The surface this nanobody covers is a patch of β-strands and adjoining loops on a bacterial DUF3247 family protein, where hydrophobic side chains lie among charged ones, notably arginines.

Target: MSRIAPRIHTDPAQIARLEALLPQLDGETQVELILHDGRRLLGTVAVRPTVQQYRNVAGDEGSNGQLRVDDYDTPVQQHHVWLDEIASIRRLPPRV

Starting binder: QVQLQESGGGLVQAGGSLRLTCALSERISNILLAGWFRQPPGKEREFVASLLVVNDETHYTDSVKGRFTISRDNAENTLYLQMNSLKTEDTAVYYCAAILKPRSPYERRKMYWGQGTQVTVSS

Here is the predicted structure of the unmutated complex.
């Protein structure tokens, strides 16, 4: 059974960019995400994501990854983000 | 606080070109992500293009790829959107936008918007 993604990546440089995001996204880390389309998300990483094999709707195979973030202000609200949408990650300091 | 002021909109025939300019009150080196959005008549504002200032990585919505180019001029503190091969569906109010680099660890980043410039493409 194939996993489906809206976009997949086969270029080694692009896959390396996706992999380079993962150390900033350990579970329980509080982050601010800026997406390429300008959306901004604050929240807590649910579980560290992985880069995995997916198919797009055309049937092409390639890499992507899914990230789940619990909203900072309303933790029962979850955000699902594809790794290739992320332009910037900033780790937030722990709450005092 | 950053102010953004768009200019360069107007009426243009289909197939024509137009360059939008966005003057920034903040040094462009203080910007994380710059972008252009548009609001077509009767529709919600939609993403057009963005530029990640640190490495000039650009992203475009599919309908404008190959026709529009986002760029910047550090000396003039300006952003540009070069729009070529314009179509009637490009008719919209165009907004520039920016997200600043954070000034403190706890700062929530805010998107700053210009007031918009009208682009009308006639057939």
């Amino acid at each position: 059974m194939s996993r489906i993604a809206p976009r997949i990546h086969t270029d080694p440089a692009q896959i390396a960019r996706l992999e380079a995001l993962l150390p900033q996204l350990d579970g329980e880390t509080q982050v601010e995400l800026i997406l390429h389309d300008g959306r901004r998300l604050l929240g807590t990483v649910a579980v560290r994501p992985t880069v995995q094999q997916y198919r797009n709707v055309a049937g092409d195979e390639g890499s992507n990854g899914q990230l789940r973030v619990d909203d900072y202000d309303t933790p029962v609200q979850q955000h699902h983000v594809w790794l290739d949408e992320i332009a910037s990650i900033r780790r937030l300091p722990p709450r005092v | 606080q950053v102010q953004l002021q768009e200019s360069g909109g107007g009426l243009v025939q289909a197939g024509g070109s137009l360059r939008l300019t966005c003057a920034l009150s903040e040094r462009i080196s203080n910007i994380l992500l710059a972008g252009w959005f548009r609001q077509p008549p009767g529709k919600e504002r939609e993403f057009v293009a963005s530029l990640l200032v640190v490495n000039d990585e650009t992203h475009y919505t599919d309908s404008v790829k190959g026709r529009f180019t986002i760029s910047r001029d550090n000396a003039e503190n300006t952003l540009y959107l070069q729009m070529n091969s314009l179509k009637t569906e490009d008719t919209a109010v165009y907004y520039c936008a920016a997200i600043l680099k954070p000034r403190s660890p706890y700062e929530r980043r805010k998107m700053y918007w210009g007031q918009g410039t009208q682009v009308t493409v006639s057939s």

Numbering is sequential along each chain, without an antibody scheme. Every structure and verdict here comes from computation, with no affinity measured. Each step mutates the incumbent, the best design so far, and is judged against it.

## Step 1: CDR3 and other loops

The mutations are S to D at position 29, I to T at 31, N to D at 55 and R to S at 109. Only R109 has steady contacts: it packs on the target's E32, I34 and R90, forms a salt bridge with E32, and makes backbone hydrogen bonds to E32 and R40. Weaker or stronger?

Prediction: much stronger, and this becomes the incumbent. S109 keeps the backbone bonds and trades the salt bridge for a hydrogen bond to E32, while the binder's L33 gains contact with I34. Removing a positive charge beside the target's R90 may help, though the mutations are not tested separately.

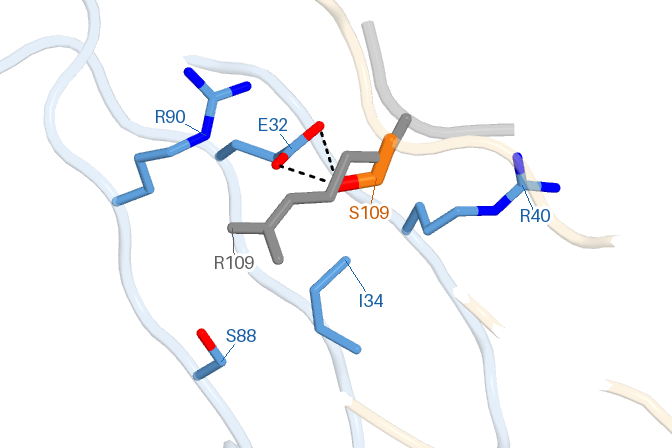
R to S at position 109 near E32, R40 and R90, with the old side chain gray, the new one orange and target residues blue. The close-ups each come from a single predicted structure, whose polar contacts are dashed; the text goes by what most predictions agree on, which may be fewer bonds.

## Step 2: The hydroxyl at 106

The binder's Y106, in CDR3, rests on the target's P93. Could Y to F at position 106 tighten the hold?

Prediction: no, a looser hold. F106 still rests on P93, so the contacts offer little explanation. Perhaps a polar group on the ring matters.

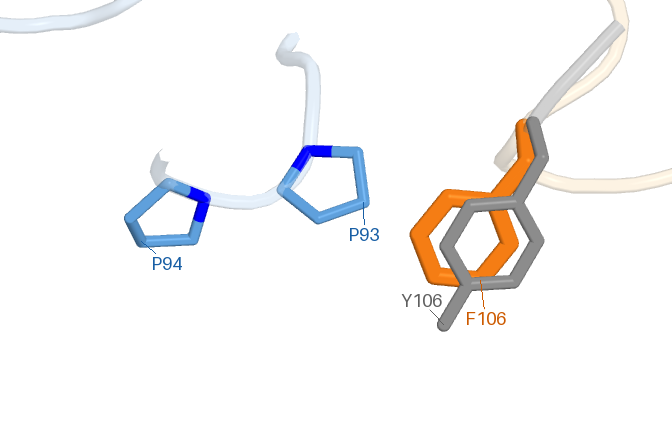
Y to F at position 106, beside the target's P93 and P94.

## Step 3: CDR2 with CDR3

We change S to R at position 50, I to L at 99, R to Y at 108 and S to N at 109. S50 hydrogen-bonds to the backbone of the target's H36, and I99 packs on I34, G38 and R40. R108 touches L42 and pairs with D73, while S109 bonds to E32 and R40. Does this improve on the incumbent?

Prediction: no, a large step backward, with no reliable binding arrangement. Larger residues may crowd both serine sites, but no single cause can be assigned.

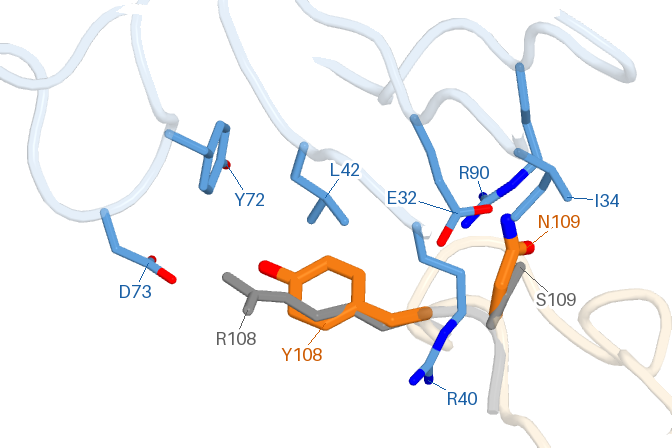
S to N at position 109 and R to Y at 108, overlaid on the earlier pose near the target's E32, R40 and D73.

## Step 4: Reversing a charge

Take T to I at position 31, E to R at 57 and S to N at 104. T31 has no steady contact, E57 forms a salt bridge with the target's R17, and S104 grazes R90. Should we worry?

Prediction: yes, binding worsens greatly, and the binder's placement is uncertain. Repulsion between R57 and R17 is one plausible contributor.

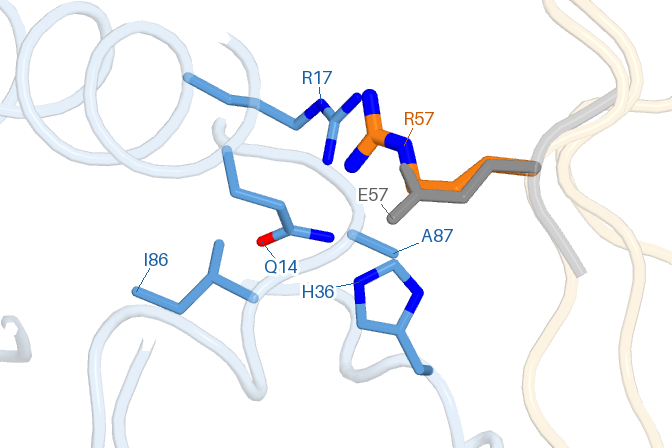
E to R at position 57, overlaid on the earlier pose near the target's Q14 and R17.

## Step 5: Positions 50, 52, 104 and 108

Next come S to R at position 50, L to I at 52, S to D at 104 and R to H at 108. The old residues meet the target at H36, A87, R90 (lightly), and L42 and D73, respectively. Stronger or weaker?

Prediction: far weaker, without a dependable docking position. Arginine may be too long for position 50, and histidine is a poorer partner for D73; either could contribute.

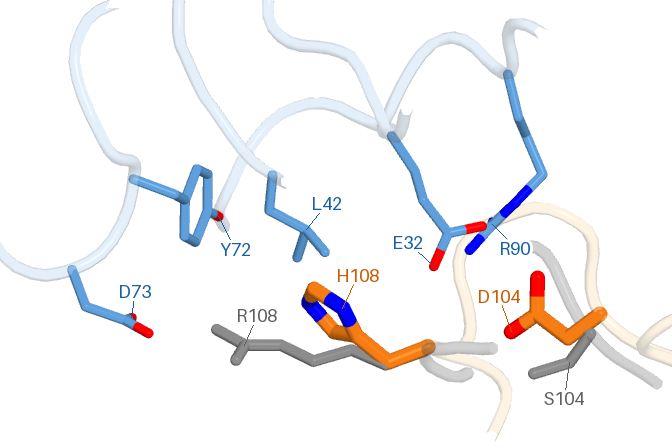
R to H at position 108 and S to D at 104, overlaid on the earlier pose near the target's D73 and R90.

## Step 6: A branch and a ring

The binder's L52 lies against the target's A87, and P102 against R90. Could L to I at position 52 with P to Y at 102 give a firmer grip?

Prediction: no, the grip loosens. Both contacts persist, and Y102 even adds a hydrogen bond to E32. The cost may lie in losing proline's rigidity or in isoleucine's different shape.

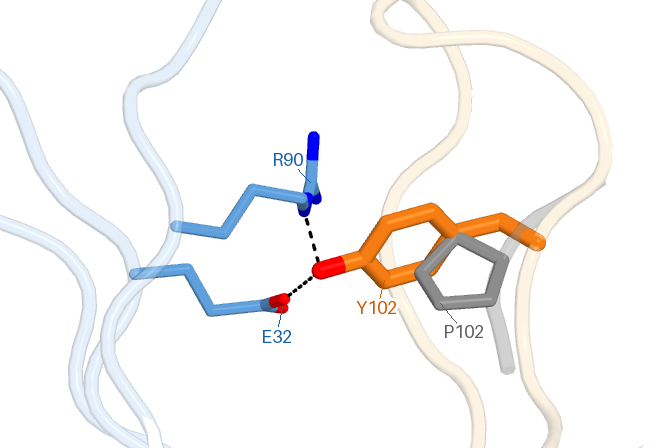
P to Y at position 102, beside the target's E32 and R90.

## Step 7: The side chain at 107

The binder's E107 hydrogen-bonds through its backbone to the target's R90. Is E to L at position 107 an improvement?

Prediction: no, roughly equal, so the incumbent stays. L107 makes the same bond, though the binder's M111 loses touch with G38. Side-chain identity probably matters little because the backbone does the work.

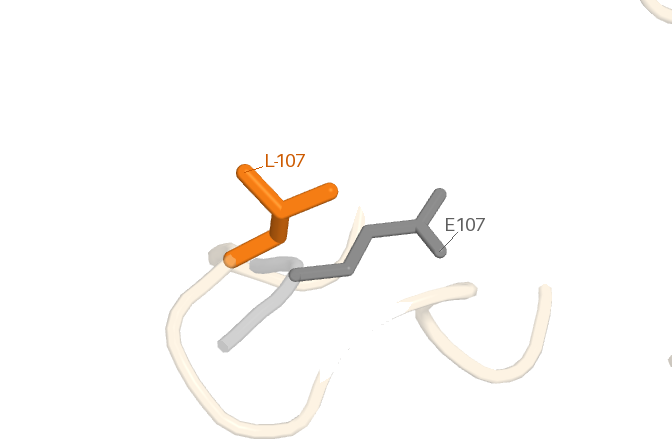
E to L at position 107, with no target residue close enough to draw.

## Step 8: A larger ring

We return to the binder's Y106, on the target's P93. Might Y to W at position 106 spoil binding?

Prediction: no, binding is about unchanged, and tyrosine stays. W106 also packs on P93. Tryptophan and tyrosine both carry a hydrogen-bond donor that phenylalanine lacks, which could explain the pattern, although no such bond appears here.

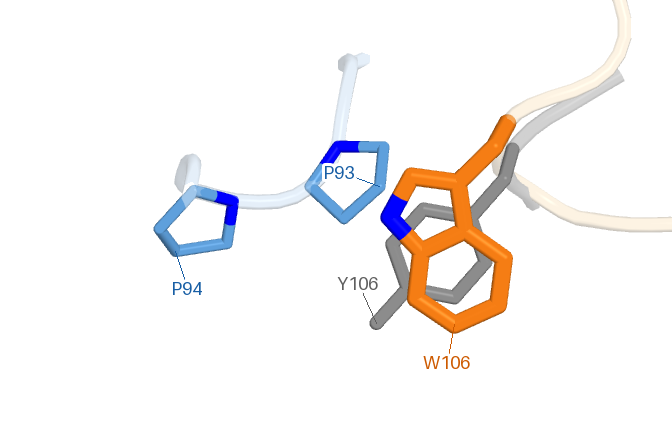
Y to W at position 106, beside the target's P93 and P94.

## Step 9: The charge at 108

The binder's R108 packs on the target's L42 and forms a salt bridge with D73. Weaker or stronger with R to L at position 108?

Prediction: weaker. Leucine keeps L42 but cannot pair with D73. The binder's L33, L52 and I99 also lose contacts, suggesting that the arginine helps seat the wider interface.

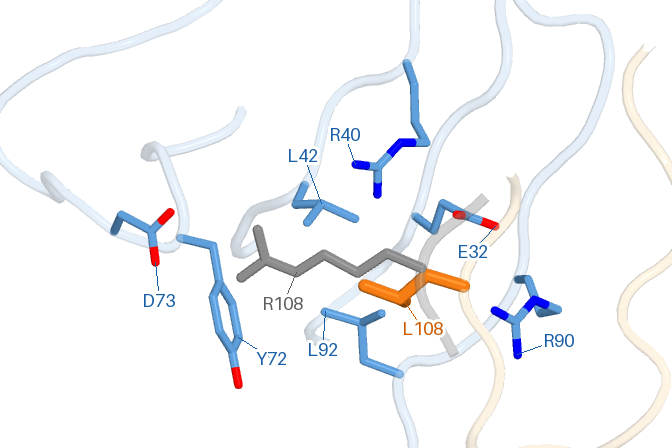
R to L at position 108, near the target's R40, L42 and D73.

## Step 10: Glycines and prolines

Consider S to G at position 50, P to K at 102, Y to P at 106 and E to G at 107. S50 bonds to the target's H36, P102 and E107 meet R90, and Y106 covers P93. Could the hold tighten?

Prediction: no, it is much looser, and no convincing complex emerges. Moving prolines and adding glycine may reshape CDR3, while position 50 loses its hydroxyl.

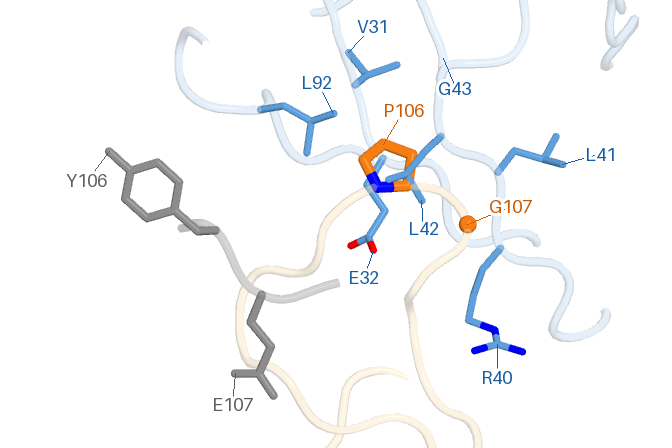
Y to P at position 106 and E to G at 107, overlaid on the earlier pose near the target's E32, R40 and L42.

## Step 11: Aromatics in CDR2

Now try S to W at position 50, E to L at 57, H to Y at 59 and K to E at 110. S50 and H59 hydrogen-bond to the target's H36, E57 pairs with R17, and K110 brushes R40. Does this beat the incumbent?

Prediction: no, it falls far behind, with its orientation unresolved. Bulkier rings may not fit around H36.

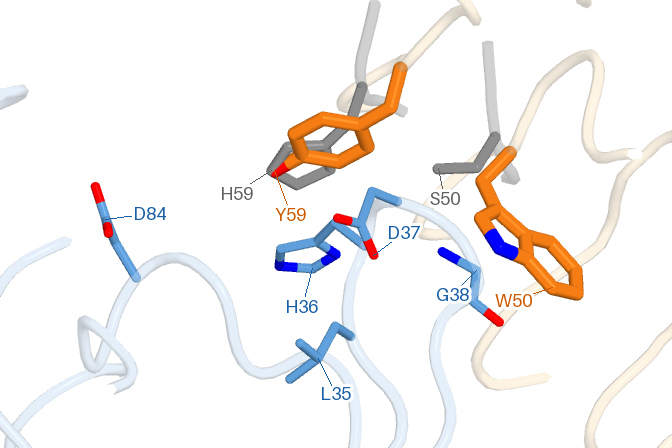
S to W at position 50 and H to Y at 59, near the target's H36 and D37.

## Step 12: Exchanging polarity

The binder's L33, in CDR1, packs on the target's I34 and H36, while S104 skims R90. Is L to N at position 33 with S to I at 104 cause for concern?

Prediction: yes, binding suffers badly, and the fit cannot be trusted. Polar asparagine is probably a poor cover for I34, though position 104 may contribute.

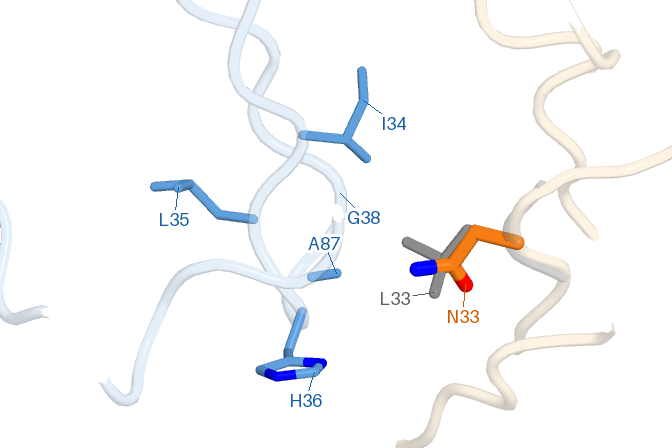
L to N at position 33, overlaid on the earlier pose near the target's I34 and H36.

## Step 13: A CDR2 pair

The binder's S50 bonds to the target's H36 backbone, and L52 touches A87. Stronger or weaker with S to D at position 50 and L to V at 52?

Prediction: much weaker, again without a clear placement. Aspartate cannot normally donate a hydrogen bond and may repel the target's D37, while valine may fall short of A87.

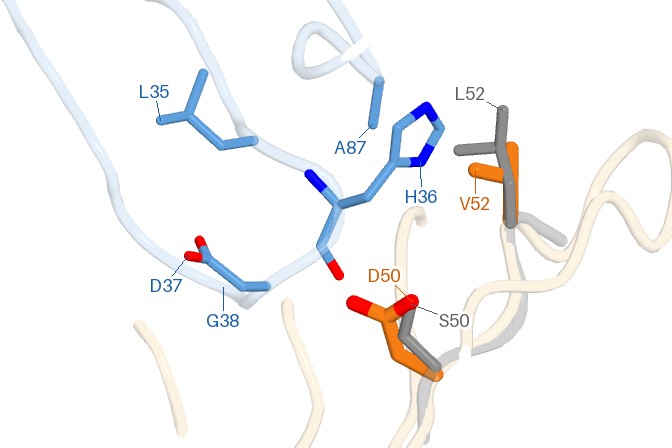
S to D at position 50 and L to V at 52, overlaid on the earlier pose near the target's H36, D37 and A87.

## Step 14: Along CDR3

We change I to L at position 28, P to E at 105, Y to N at 106 and M to L at 111. I28 has no steady partner. P105 and Y106 pack on the target's P93, P105 also bonds through its backbone to R90, and M111 touches G38. Could this grip more tightly?

Prediction: no, far more loosely, with no settled pose. Losing the rings against P93 is a likely contributor.

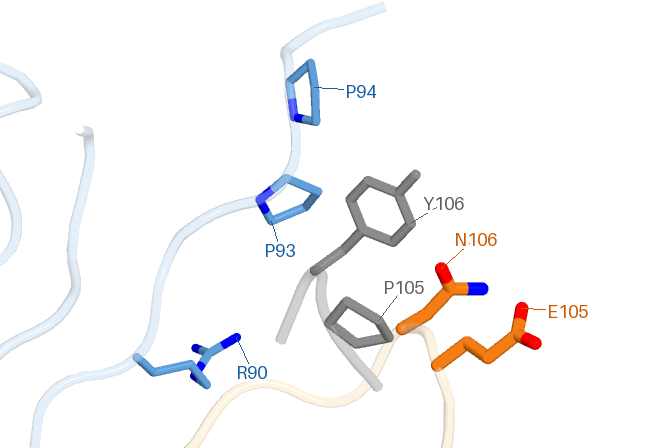
P to E at position 105 and Y to N at 106, overlaid on the earlier pose near the target's R90 and P93.

## Step 15: Across the loops

Take L to V at position 32, E to S at 57 and E to L at 107. L32 currently lacks a steady contact, E57 pairs with the target's R17, and E107's backbone bonds to R90. Is this an advance?

Prediction: yes, an improvement, and the new incumbent. V32 packs on I34 and L107 keeps the backbone bond, while S57 gives up the salt bridge and the binder's L33 leaves H36. Since the mutation at 107 was neutral alone, the gain probably involves position 32 or 57.

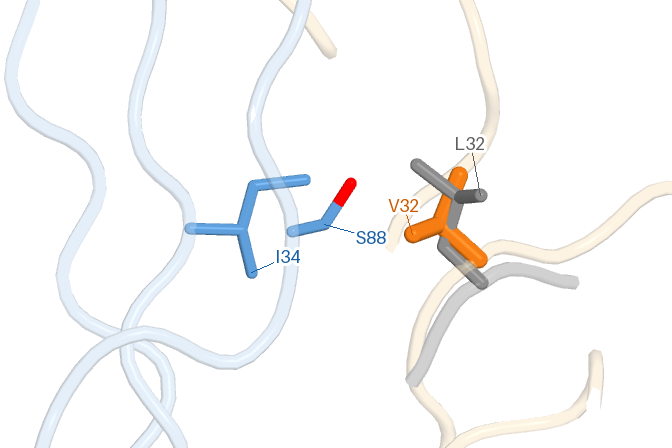
L to V at position 32, beside the target's I34 and S88.

## Step 16: Proline at 110

The binder's K110 only brushes the target's R40. Should we fear K to P at position 110?

Prediction: no, it enhances binding and is carried forward. P110 makes similarly faint contact, but neighboring M111 now packs on R40. Proline may steady the loop, and it removes a positive charge near that arginine.

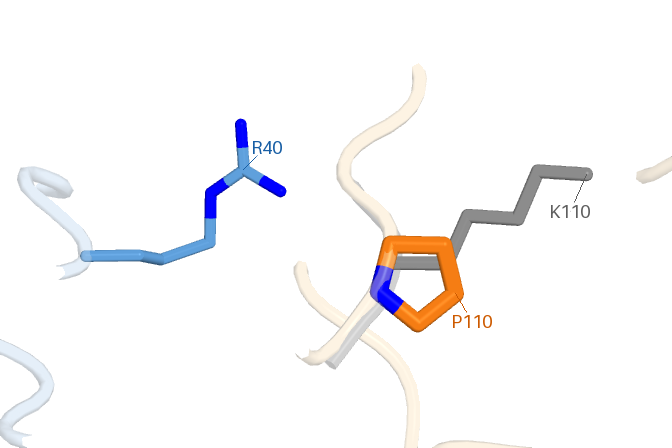
K to P at position 110, beside the target's R40.

## Step 17: Aromatics in CDR1

The binder's I28 has no steady contact, and L33 lies on the target's I34. Weaker or stronger with I to F at position 28 and L to W at 33?

Prediction: stronger, and both are kept. W33 packs on I34 and G38 and hydrogen-bonds to the H36 backbone, while the binder's L52 gains S88. F28 has no steady contact, so tryptophan is the likelier source, though it is not tested alone.

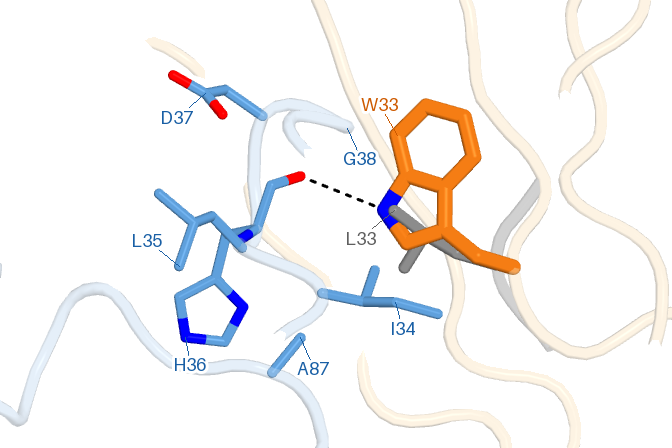
L to W at position 33, near the target's I34, H36 and G38.

## What the target wants

The best design combines steps 1, 15, 16 and 17. It is predicted to bind far better than the start, through a confidently modelled interface.

Final binder: QVQLQESGGGLVQAGGSLRLTCALSERFDNTVWAGWFRQPPGKEREFVASLLVVDDSTHYTDSVKGRFTISRDNAENTLYLQMNSLKTEDTAVYYCAAILKPRSPYLRSPMYWGQGTQVTVSS

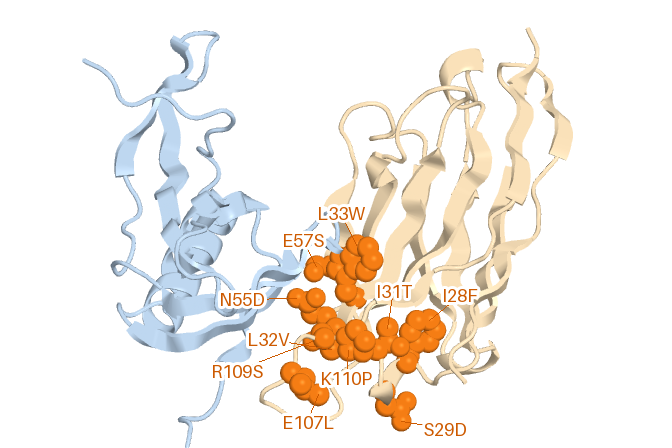
The final complex, with the target pale blue, the binder pale orange and side chains that differ from the start as orange spheres.

The predictions favor hydrophobic cover for the target's I34, supplied by the binder's V32, W33 and I99. Around the target's H36, they favor hydrogen bonds to its backbone from W33 and a small S50, with F47 and H59 packing alongside and L52 against A87 and S88.

In CDR3, the binder's P105, L107 and S109 make backbone hydrogen bonds to the target's R90, E32 and R40. Position 107 accepts glutamate or leucine. Position 106 prefers tyrosine or tryptophan over P93, and the final Y106 also reaches R95 and the P94 backbone. Proline suits 110. Arginine is preferred to leucine at 108, although it ends up against R40 without its D73 salt bridge.

The predictions argue against phenylalanine at 106 and, less certainly because those mutations come in groups, against replacing S50, making position 33 small and polar, stripping the rings from 105 and 106, or placing positive charge beside the target's arginines.